Researcher: How does a small protein grip a surface crowded with lysines and arginines, with histidines and a few hydrophobic side chains among them? That is the problem at this site on a RelE/ParE family toxin from a type II toxin-antitoxin system. The binder is a 92-residue minibinder.

Target sequence: MICLSDFMAYSLKYNEKAKQEIKKHCKKNKEMEKVIRRKLRQIIENPFYFKPLRKPMQNLRRVHILKSFVLVYSIQEKDKTVTVELFKHHDEVYKF

Starting binder: NRYPFLSRSVRERLVEVFARKYRGAVREARRRGVKLIDLVEDAFVEALEEMGFSRREAKAIFEIMDNDIYDIVEDEGDDVEGARRYLEEALQ

The two are predicted to dock like this:
Amino acid sequence: MICLSDFMAYSLKYNEKAKQEIKKHCKKNKEMEKVIRRKLRQIIENPFYFKPLRKPMQNLRRVHILKSFVLVYSIQEKDKTVTVELFKHHDEVYKF
Amino acid sequence: NRYPFLSRSVRERLVEVFARKYRGAVREARRRGVKLIDLVEDAFVEALEEMGFSRREAKAIFEIMDNDIYDIVEDEGDDVEGARRYLEEALQ
């Protein structure tokens, strides 16, 4: 029997602010759009591939987008959903 | 095994060559006052070129492994031995 789980990729949702930031930067940078699309495909195929953030934020995972940007996402395993929570320049994420 | 397209001997050699290039990148970042994250791609590409990969091949491999390489800088910083161990683990 072919494993039907191979056809059940996770669904994507976007935090609205993260969505707006992605659109803004991708409008100006086609390379970034290409990288984001590739990484999101990796995420929906295996949401646990990329590294979780340090405690207490270990329910969030980070992905580098080129050298300077970070995409942060969460996993809702019950709903088979990945939510893109944040897209920011690396320096803005860790200055706090 | 996250990167089966690399043979065991290539993975072992890459760890050692990259550690040397990473050490150089740390020194260069300090000398020039630039961020290590801005140098690490070149360090990785140059490690593969030293091992006999073309620049095109090395850049393609970097595109596959880039998050592990960027995570090394984020998590290990100037700790060259930490960076070496991180890559060794990622390639196992």
């Amino acid at each position: 029997m072919i494993c039907l789980s191979d056809f059940m990729a996770y669904s994507l949702k976007y935090n609205e602010k993260a969505k707006q930031e992605i659109k803004k930067h991708c409008k100006k940078n086609k390379e970034m759009e290409k990288v984001i699309r590739r990484k999101l495909r990796q995420i929906i195929e295996n949401p646990f591939y990329f590294k979780p953030l340090r405690k207490p934020m270990q329910n969030l995972r980070r992905v580098h987008i080129l050298k300077s940007f970070v995409l942060v996402y969460s996993i809702q395993e019950k709903d088979k959903t990945v939510t893109v929570e944040l897209f920011k320049h690396h320096d803005e994420v860790y200055k706090f | 095994n996250r990167y089966p397209f690399l043979s065991r001997s290539v993975r072992e050699r890459l760890v050692e060559v990259f550690a040397r290039k990473y050490r150089g990148a740390v020194r260069e970042a300090r000398r020039r006052g630039v961020k290590l994250i801005d140098l690490v791609e070149d360090a990785f590409v140059e490690a593969l070129e030293e091992m006999g990969f073309s620049r095109r091949e090395a850049k393609a491999i970097f595109e596959i492994m880039d998050n592990d390489i960027y995570d090394i800088v984020e998590d290990e910083g100037d700790d060259v031995e930490g960076a070496r161990r991180y890559l060794e683990e990622a390639l196992q």

Modeller: Charged groups are already well served by water, so a binder has to compensate for any water it displaces. All the structures and binding outcomes we discuss are computed, and none is measured. Each variant is compared with the working design, meaning the best so far.

Researcher: What does p.Asn67Ser do, in the binder's third helix?

Modeller: Predicted affinity is about the same, so the starting binder remains the working design. Like asparagine, serine hydrogen-bonds to the backbone of target His64 and touches target Phe50. It gives up packing against target Val63 and His64, and some polar contacts elsewhere disappear, at little apparent cost.

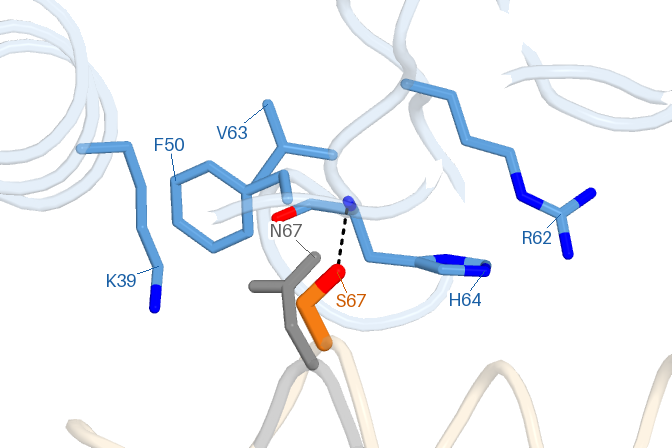
The p.Asn67Ser substitution, with the old side chain gray, the new one orange, and target Lys39, Phe50, Arg62, Val63 and His64 blue. Throughout, dashed lines are the polar contacts of just the one model drawn; the text goes by what most predictions agree on, which may be fewer bonds.

Researcher: And p.Tyr70His, a turn along that helix?

Modeller: It is predicted to diminish binding, and tyrosine stays. Binder Tyr70 lies against target His64, Leu66 and Lys67, whereas the histidine cannot be placed reliably. A smaller, more polar ring may cover that patch less well, though its uncertain position makes this tentative.

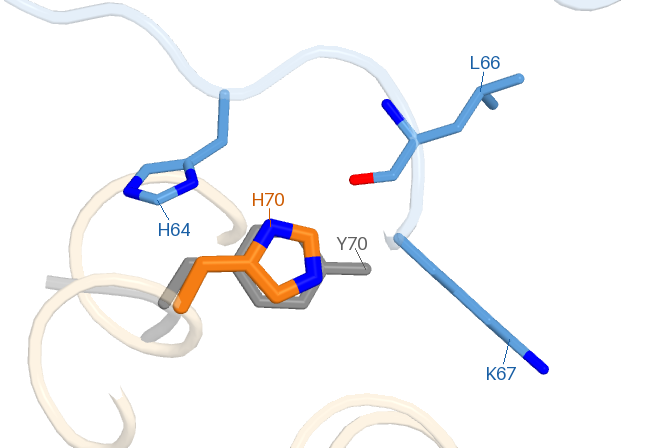
The p.Tyr70His substitution beside target His64, Leu66 and Lys67.

Researcher: What about removing the neighbouring charge with p.Asp71Asn?

Modeller: Predicted binding hardly moves, and the substitution is not kept. Aspartate forms a salt bridge with target Arg62 and a hydrogen bond with target His64. Asparagine instead hydrogen-bonds to that arginine and rests against target Lys51, so a neutral polar group seems adequate here.

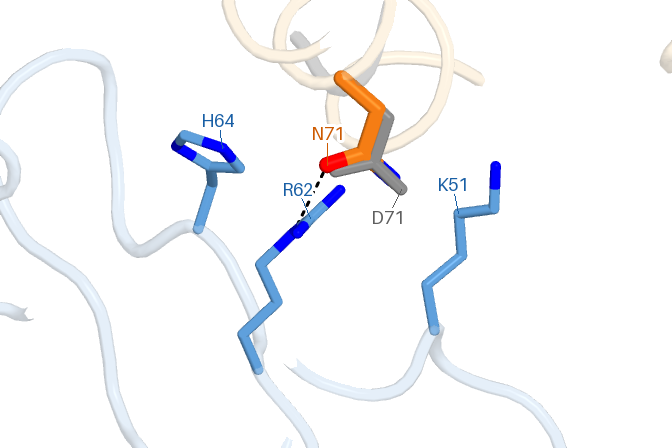
The p.Asp71Asn substitution with target Lys51, Arg62 and His64.

Researcher: How does p.Ile37Ala fare, in the second helix?

Modeller: It leaves predicted affinity essentially unchanged, so isoleucine remains. Either side chain only grazes target Lys67, which suggests that trimming this one removes little useful surface.

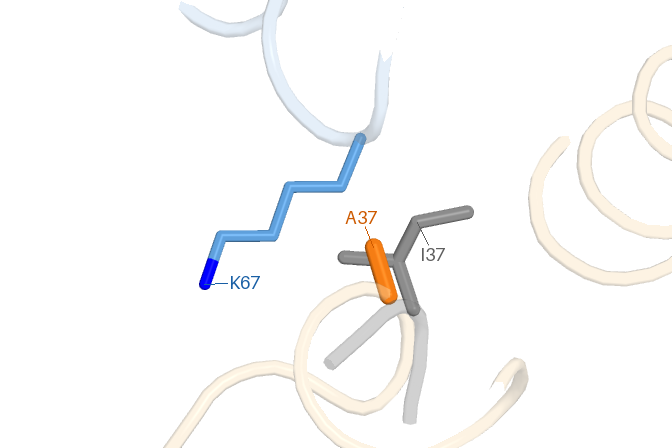
The p.Ile37Ala substitution near target Lys67.

Researcher: And p.Arg2His, in the loop at the binder's N-terminus?

Modeller: No real change in binding is predicted, and arginine stays. Both residues lie against target Tyr49 and hydrogen-bond to it, so histidine appears able to do the same job without a permanent positive charge.

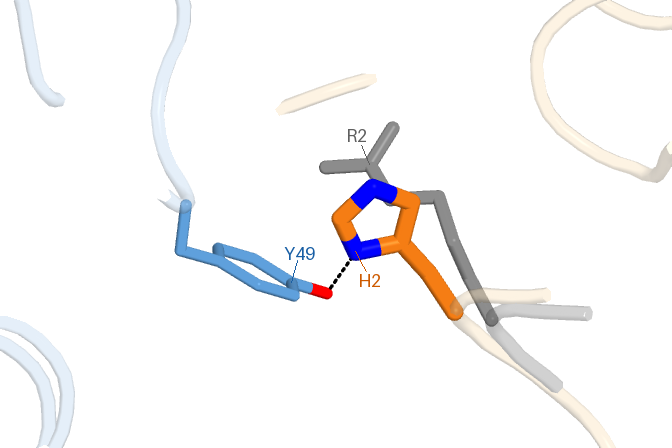
The p.Arg2His substitution beside target Tyr49.

Researcher: Back in the third helix, what happens with p.Glu74Tyr?

Modeller: Predicted affinity is much higher, and this variant becomes the working design. Glutamate sits against target Arg62, His90 and Tyr94, with a hydrogen bond to His90. Tyrosine packs against target His64 and His90 and hydrogen-bonds to the backbone of target Lys67, while binder Ile37 settles against that lysine.

The ring probably offers the histidines a broad surface and is cheaper to take out of water than a carboxylate. That apparently outweighs losing binder Arg2's hydrogen bond to target Tyr49 and binder Asp75's salt bridge to target Arg54.

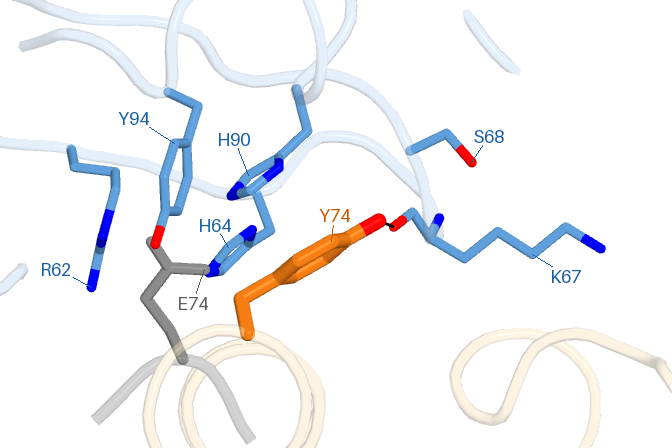
The p.Glu74Tyr substitution among target Arg62, His64, Lys67, Ser68, His90 and Tyr94.

Researcher: What does p.Asp68Tyr do on the same helix?

Modeller: It is predicted to diminish binding sharply and is dropped. The aspartate has no lasting partner on the target, while tyrosine reaches target Tyr49, packing against it and bonding to its backbone. However, binder Ile37 loses its packing with target Lys67, as does binder Asn67 with target His64. Accommodating the ring may disturb the fit elsewhere.

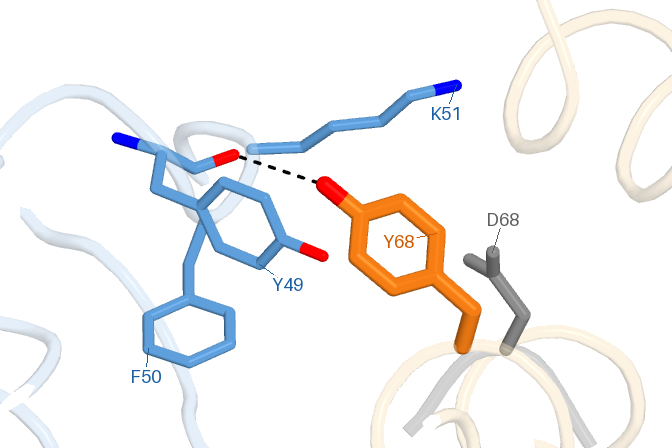
The p.Asp68Tyr substitution with target Tyr49, Phe50 and Lys51.

Researcher: And p.Asp75Asn, farther along?

Modeller: Predicted affinity is lower, so aspartate stays. In the working design it makes a salt bridge with target Arg62, whereas asparagine holds no consistent contact. Since the side chains are similar in size, the lost charge is the likely cause.

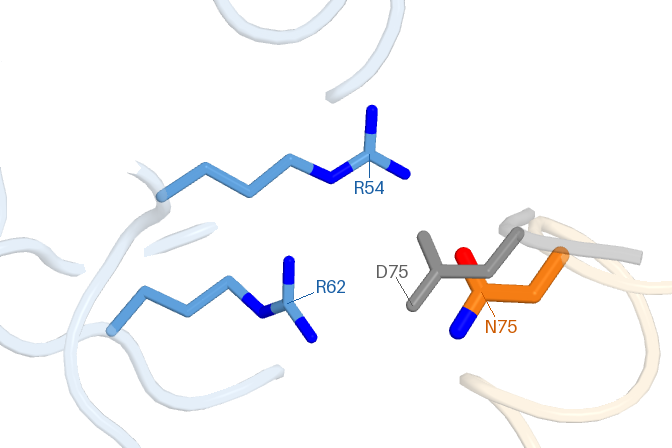
The p.Asp75Asn substitution near target Arg54 and Arg62.

Researcher: What comes of p.Tyr70Arg?

Modeller: A large fall in affinity is predicted, and the working design stands. Arginine still touches target His64 and bonds to the backbone of target Leu66, but lacks the ring's packing against Leu66 and Lys67. Binder Tyr74 also shifts its contacts, losing its bond to the target Lys67 backbone. A flexible cation probably suits this basic patch poorly.

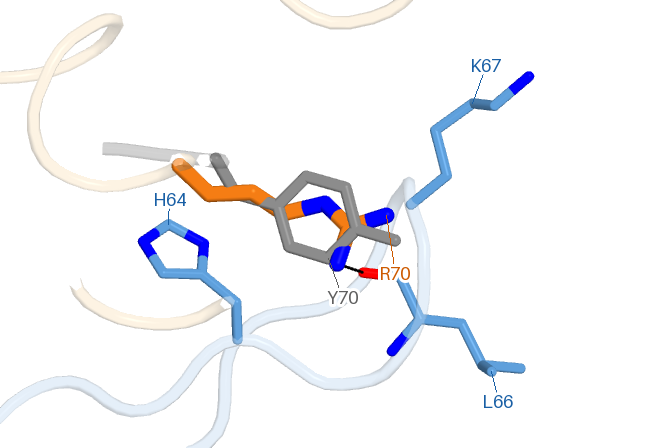
The p.Tyr70Arg substitution beside target His64, Leu66 and Lys67.

Researcher: How about p.Tyr86His, in the fourth helix?

Modeller: The variant is level with the working design in predicted affinity and is not adopted. Tyrosine hydrogen-bonds to target Lys51, while histidine has no persistent target contact, suggesting that this bond is dispensable.

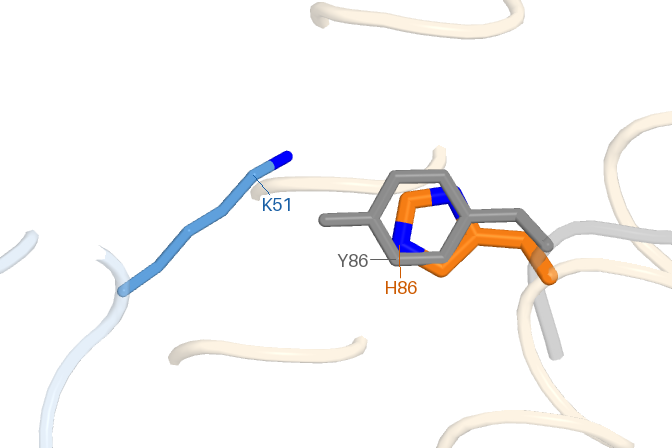
The p.Tyr86His substitution near target Lys51.

Researcher: And p.Tyr70Asp, which adds an acid to the third helix?

Modeller: That is predicted to diminish binding greatly, so tyrosine is retained. Of the ring's packing partners, aspartate keeps only target His64, and the salt bridge from binder Asp38 to target Lys67 disappears. With histidine, arginine and aspartate all falling short, the position seems to need a large, fairly hydrophobic surface.

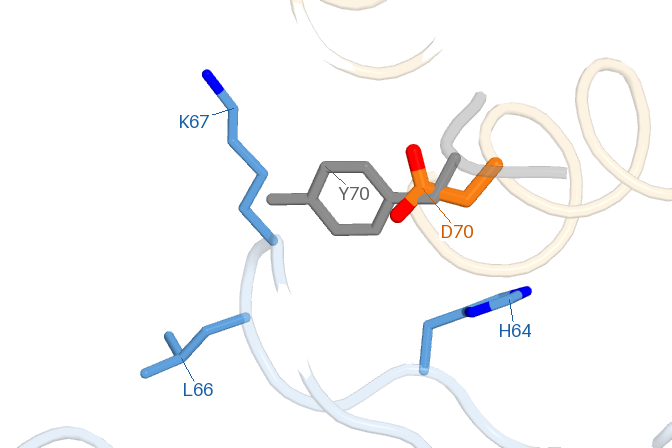
The p.Tyr70Asp substitution with target His64, Leu66 and Lys67.

Researcher: What does p.Asp66Asn do, a turn earlier?

Modeller: Predicted affinity is far lower, and aspartate stays. Its salt bridge with target Lys39 gives way to a glancing contact. Some contacts form elsewhere, but binder Tyr70 leaves target Leu66 and binder Tyr74 loses its bond to the target backbone. The charge pair may help hold the helix in register.

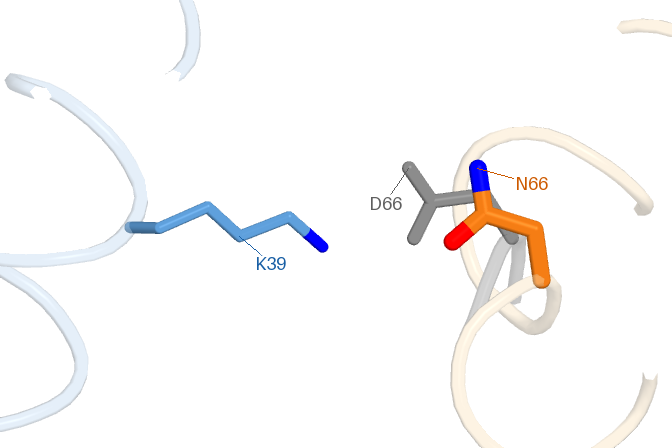
The p.Asp66Asn substitution beside target Lys39.

Researcher: And p.Tyr86Gln, in the fourth helix?

Modeller: This one is predicted to diminish binding and is set aside. Glutamine only brushes target Lys51, where tyrosine makes a hydrogen bond. Histidine loses that bond too without a penalty, so the contacts do not explain the difference.

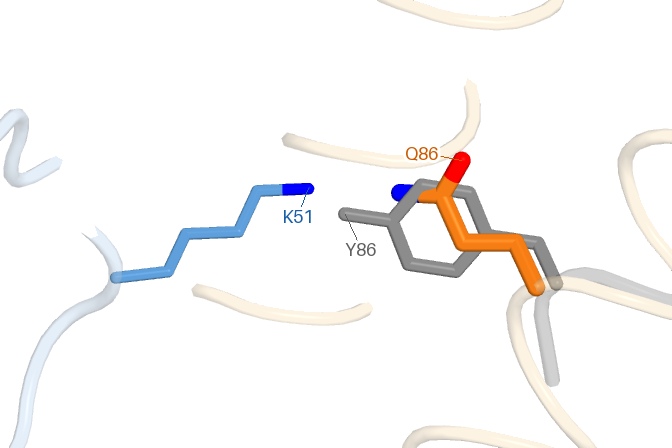
The p.Tyr86Gln substitution near target Lys51.

Researcher: What happens when p.Tyr74Phe removes the hydroxyl from that third-helix ring?

Modeller: Affinity is predicted to be lower, so tyrosine remains. Phenylalanine keeps the packing with target His64 and His90, adds target Val70, and bonds through its own backbone to target Lys95. It cannot make tyrosine's hydrogen bond to the target Lys67 backbone, which suggests that the hydroxyl contributes.

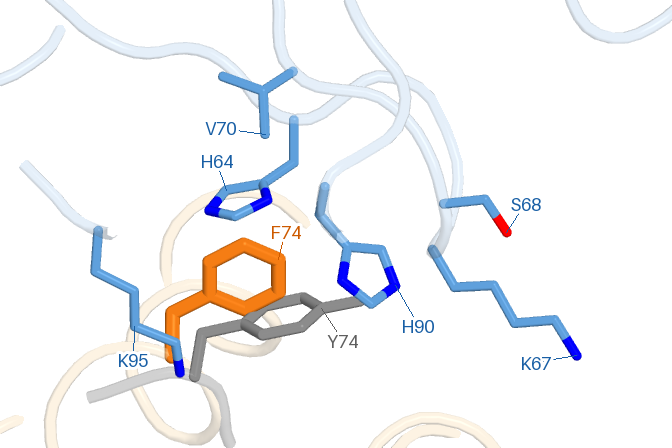
The p.Tyr74Phe substitution among target His64, Lys67, Ser68, Val70, His90 and Lys95.

Researcher: How does p.Asn67Asp fare, on the same helix?

Modeller: It is predicted to boost binding, and it joins p.Glu74Tyr in the working design. Aspartate preserves the contacts with target Phe50 and Val63 and the bond to the target His64 backbone, though it no longer packs against that histidine. Binder Asp71 now does so, and gains a salt bridge with target Lys51, while the backbone of binder Glu63 bonds to target Arg38. Extra negative charge in nearly the same shape plausibly suits these basic surroundings.

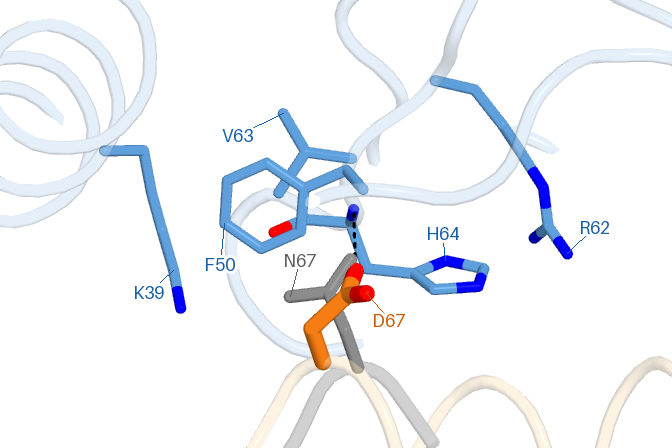
The p.Asn67Asp substitution with target Lys39, Phe50, Arg62, Val63 and His64.

Researcher: And p.Glu63Gln, a turn before it?

Modeller: Predicted binding holds steady, and glutamate stays. Both residues hydrogen-bond to target Arg38 through their backbone, which probably explains why the side chain's charge matters little.

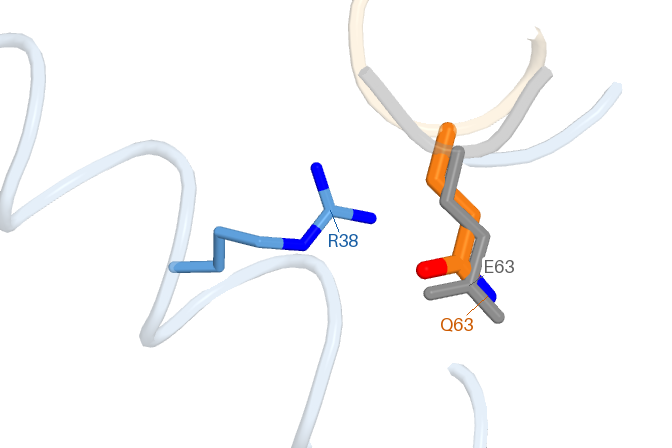
The p.Glu63Gln substitution beside target Arg38.

Researcher: What about p.Tyr74Gln?

Modeller: Predicted affinity drops steeply, so the variant is discarded. Glutamine hydrogen-bonds to target His90, but loses the packing against target His64 and His90 and the bond to the target Lys67 backbone. Given the smaller penalty for phenylalanine in the previous working design, the ring itself appears important.

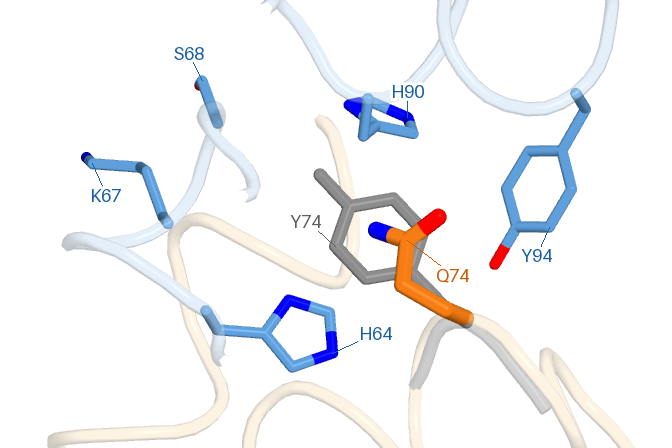
The p.Tyr74Gln substitution among target His64, Lys67, Ser68, His90 and Tyr94.

Researcher: What does p.Asp71Ser do in the current third helix?

Modeller: It makes no appreciable difference to predicted affinity and is not carried forward. Aspartate has salt bridges to target Lys51 and Arg62, and both touches and hydrogen-bonds to target His64. Serine simply hydrogen-bonds to target Arg62 and His64. As with asparagine earlier, neutral polar contacts seem sufficient.

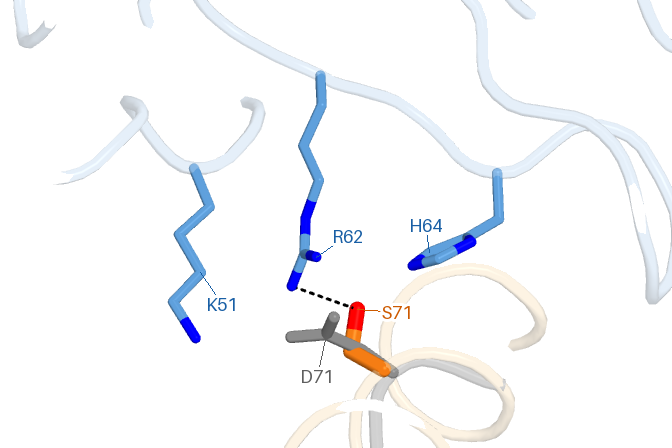
The p.Asp71Ser substitution with target Lys51, Arg62 and His64.

Researcher: And p.Arg2Tyr, in the N-terminal loop?

Modeller: It is predicted to diminish binding substantially, so arginine remains. Tyrosine still lies against target Tyr49, but lacks the hydrogen bond that arginine makes to its backbone in this design. Histidine kept a bond to that residue and was tolerated, so the bond may matter, although its loss alone hardly explains so large an effect.

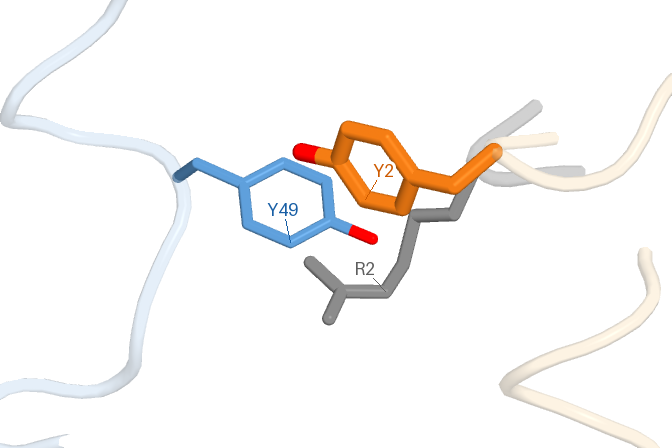
The p.Arg2Tyr substitution beside target Tyr49.

Researcher: Which design comes out best overall?

Modeller: The one carrying p.Asn67Asp + p.Glu74Tyr. Its predicted affinity is much higher than the starting binder's, and its interface is modelled with confidence.

Final binder: NRYPFLSRSVRERLVEVFARKYRGAVREARRRGVKLIDLVEDAFVEALEEMGFSRREAKAIFEIMDDDIYDIVYDEGDDVEGARRYLEEALQ

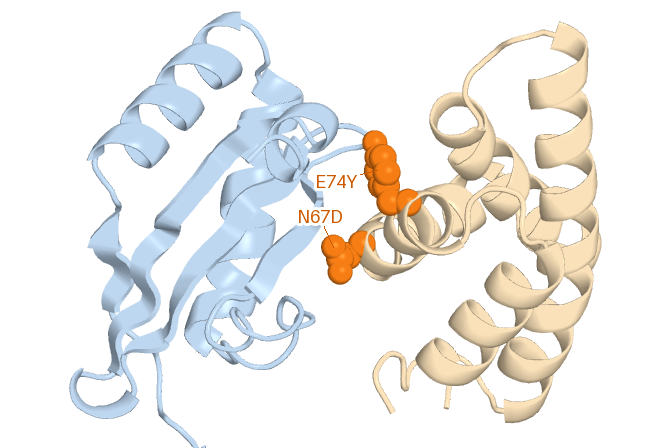
The whole final complex, with the target pale blue, the binder pale orange, and the side chains changed by p.Asn67Asp + p.Glu74Tyr as orange spheres.

Researcher: So what does this target want from a binder?

Modeller: The predictions favor a helix that combines aromatic rings with well-placed acids. Binder Tyr70 covers target His64, Leu66 and Lys67. Binder Tyr74 sets its ring against target His64 and His90, with a hydroxyl that can reach the target backbone. Aspartate is favored at binder position 66, which pairs with target Arg38 and Lys39 in the final design, and at position 67, which bonds to the target His64 backbone. It is also preferred to asparagine at binder position 75, although that salt bridge is not among the final contacts.

Binder positions 63 and 71 tolerate neutral polar side chains, so not every acid is needed. At position 2, the predictions favor a residue that both touches and hydrogen-bonds to target Tyr49. They argue against trading either third-helix tyrosine for a charged or smaller polar residue, neutralizing binder Asp66, putting glutamine at position 86, or adding tyrosine at positions 2 and 68. A new contact seems worthwhile only when the rest of the interface can accommodate it.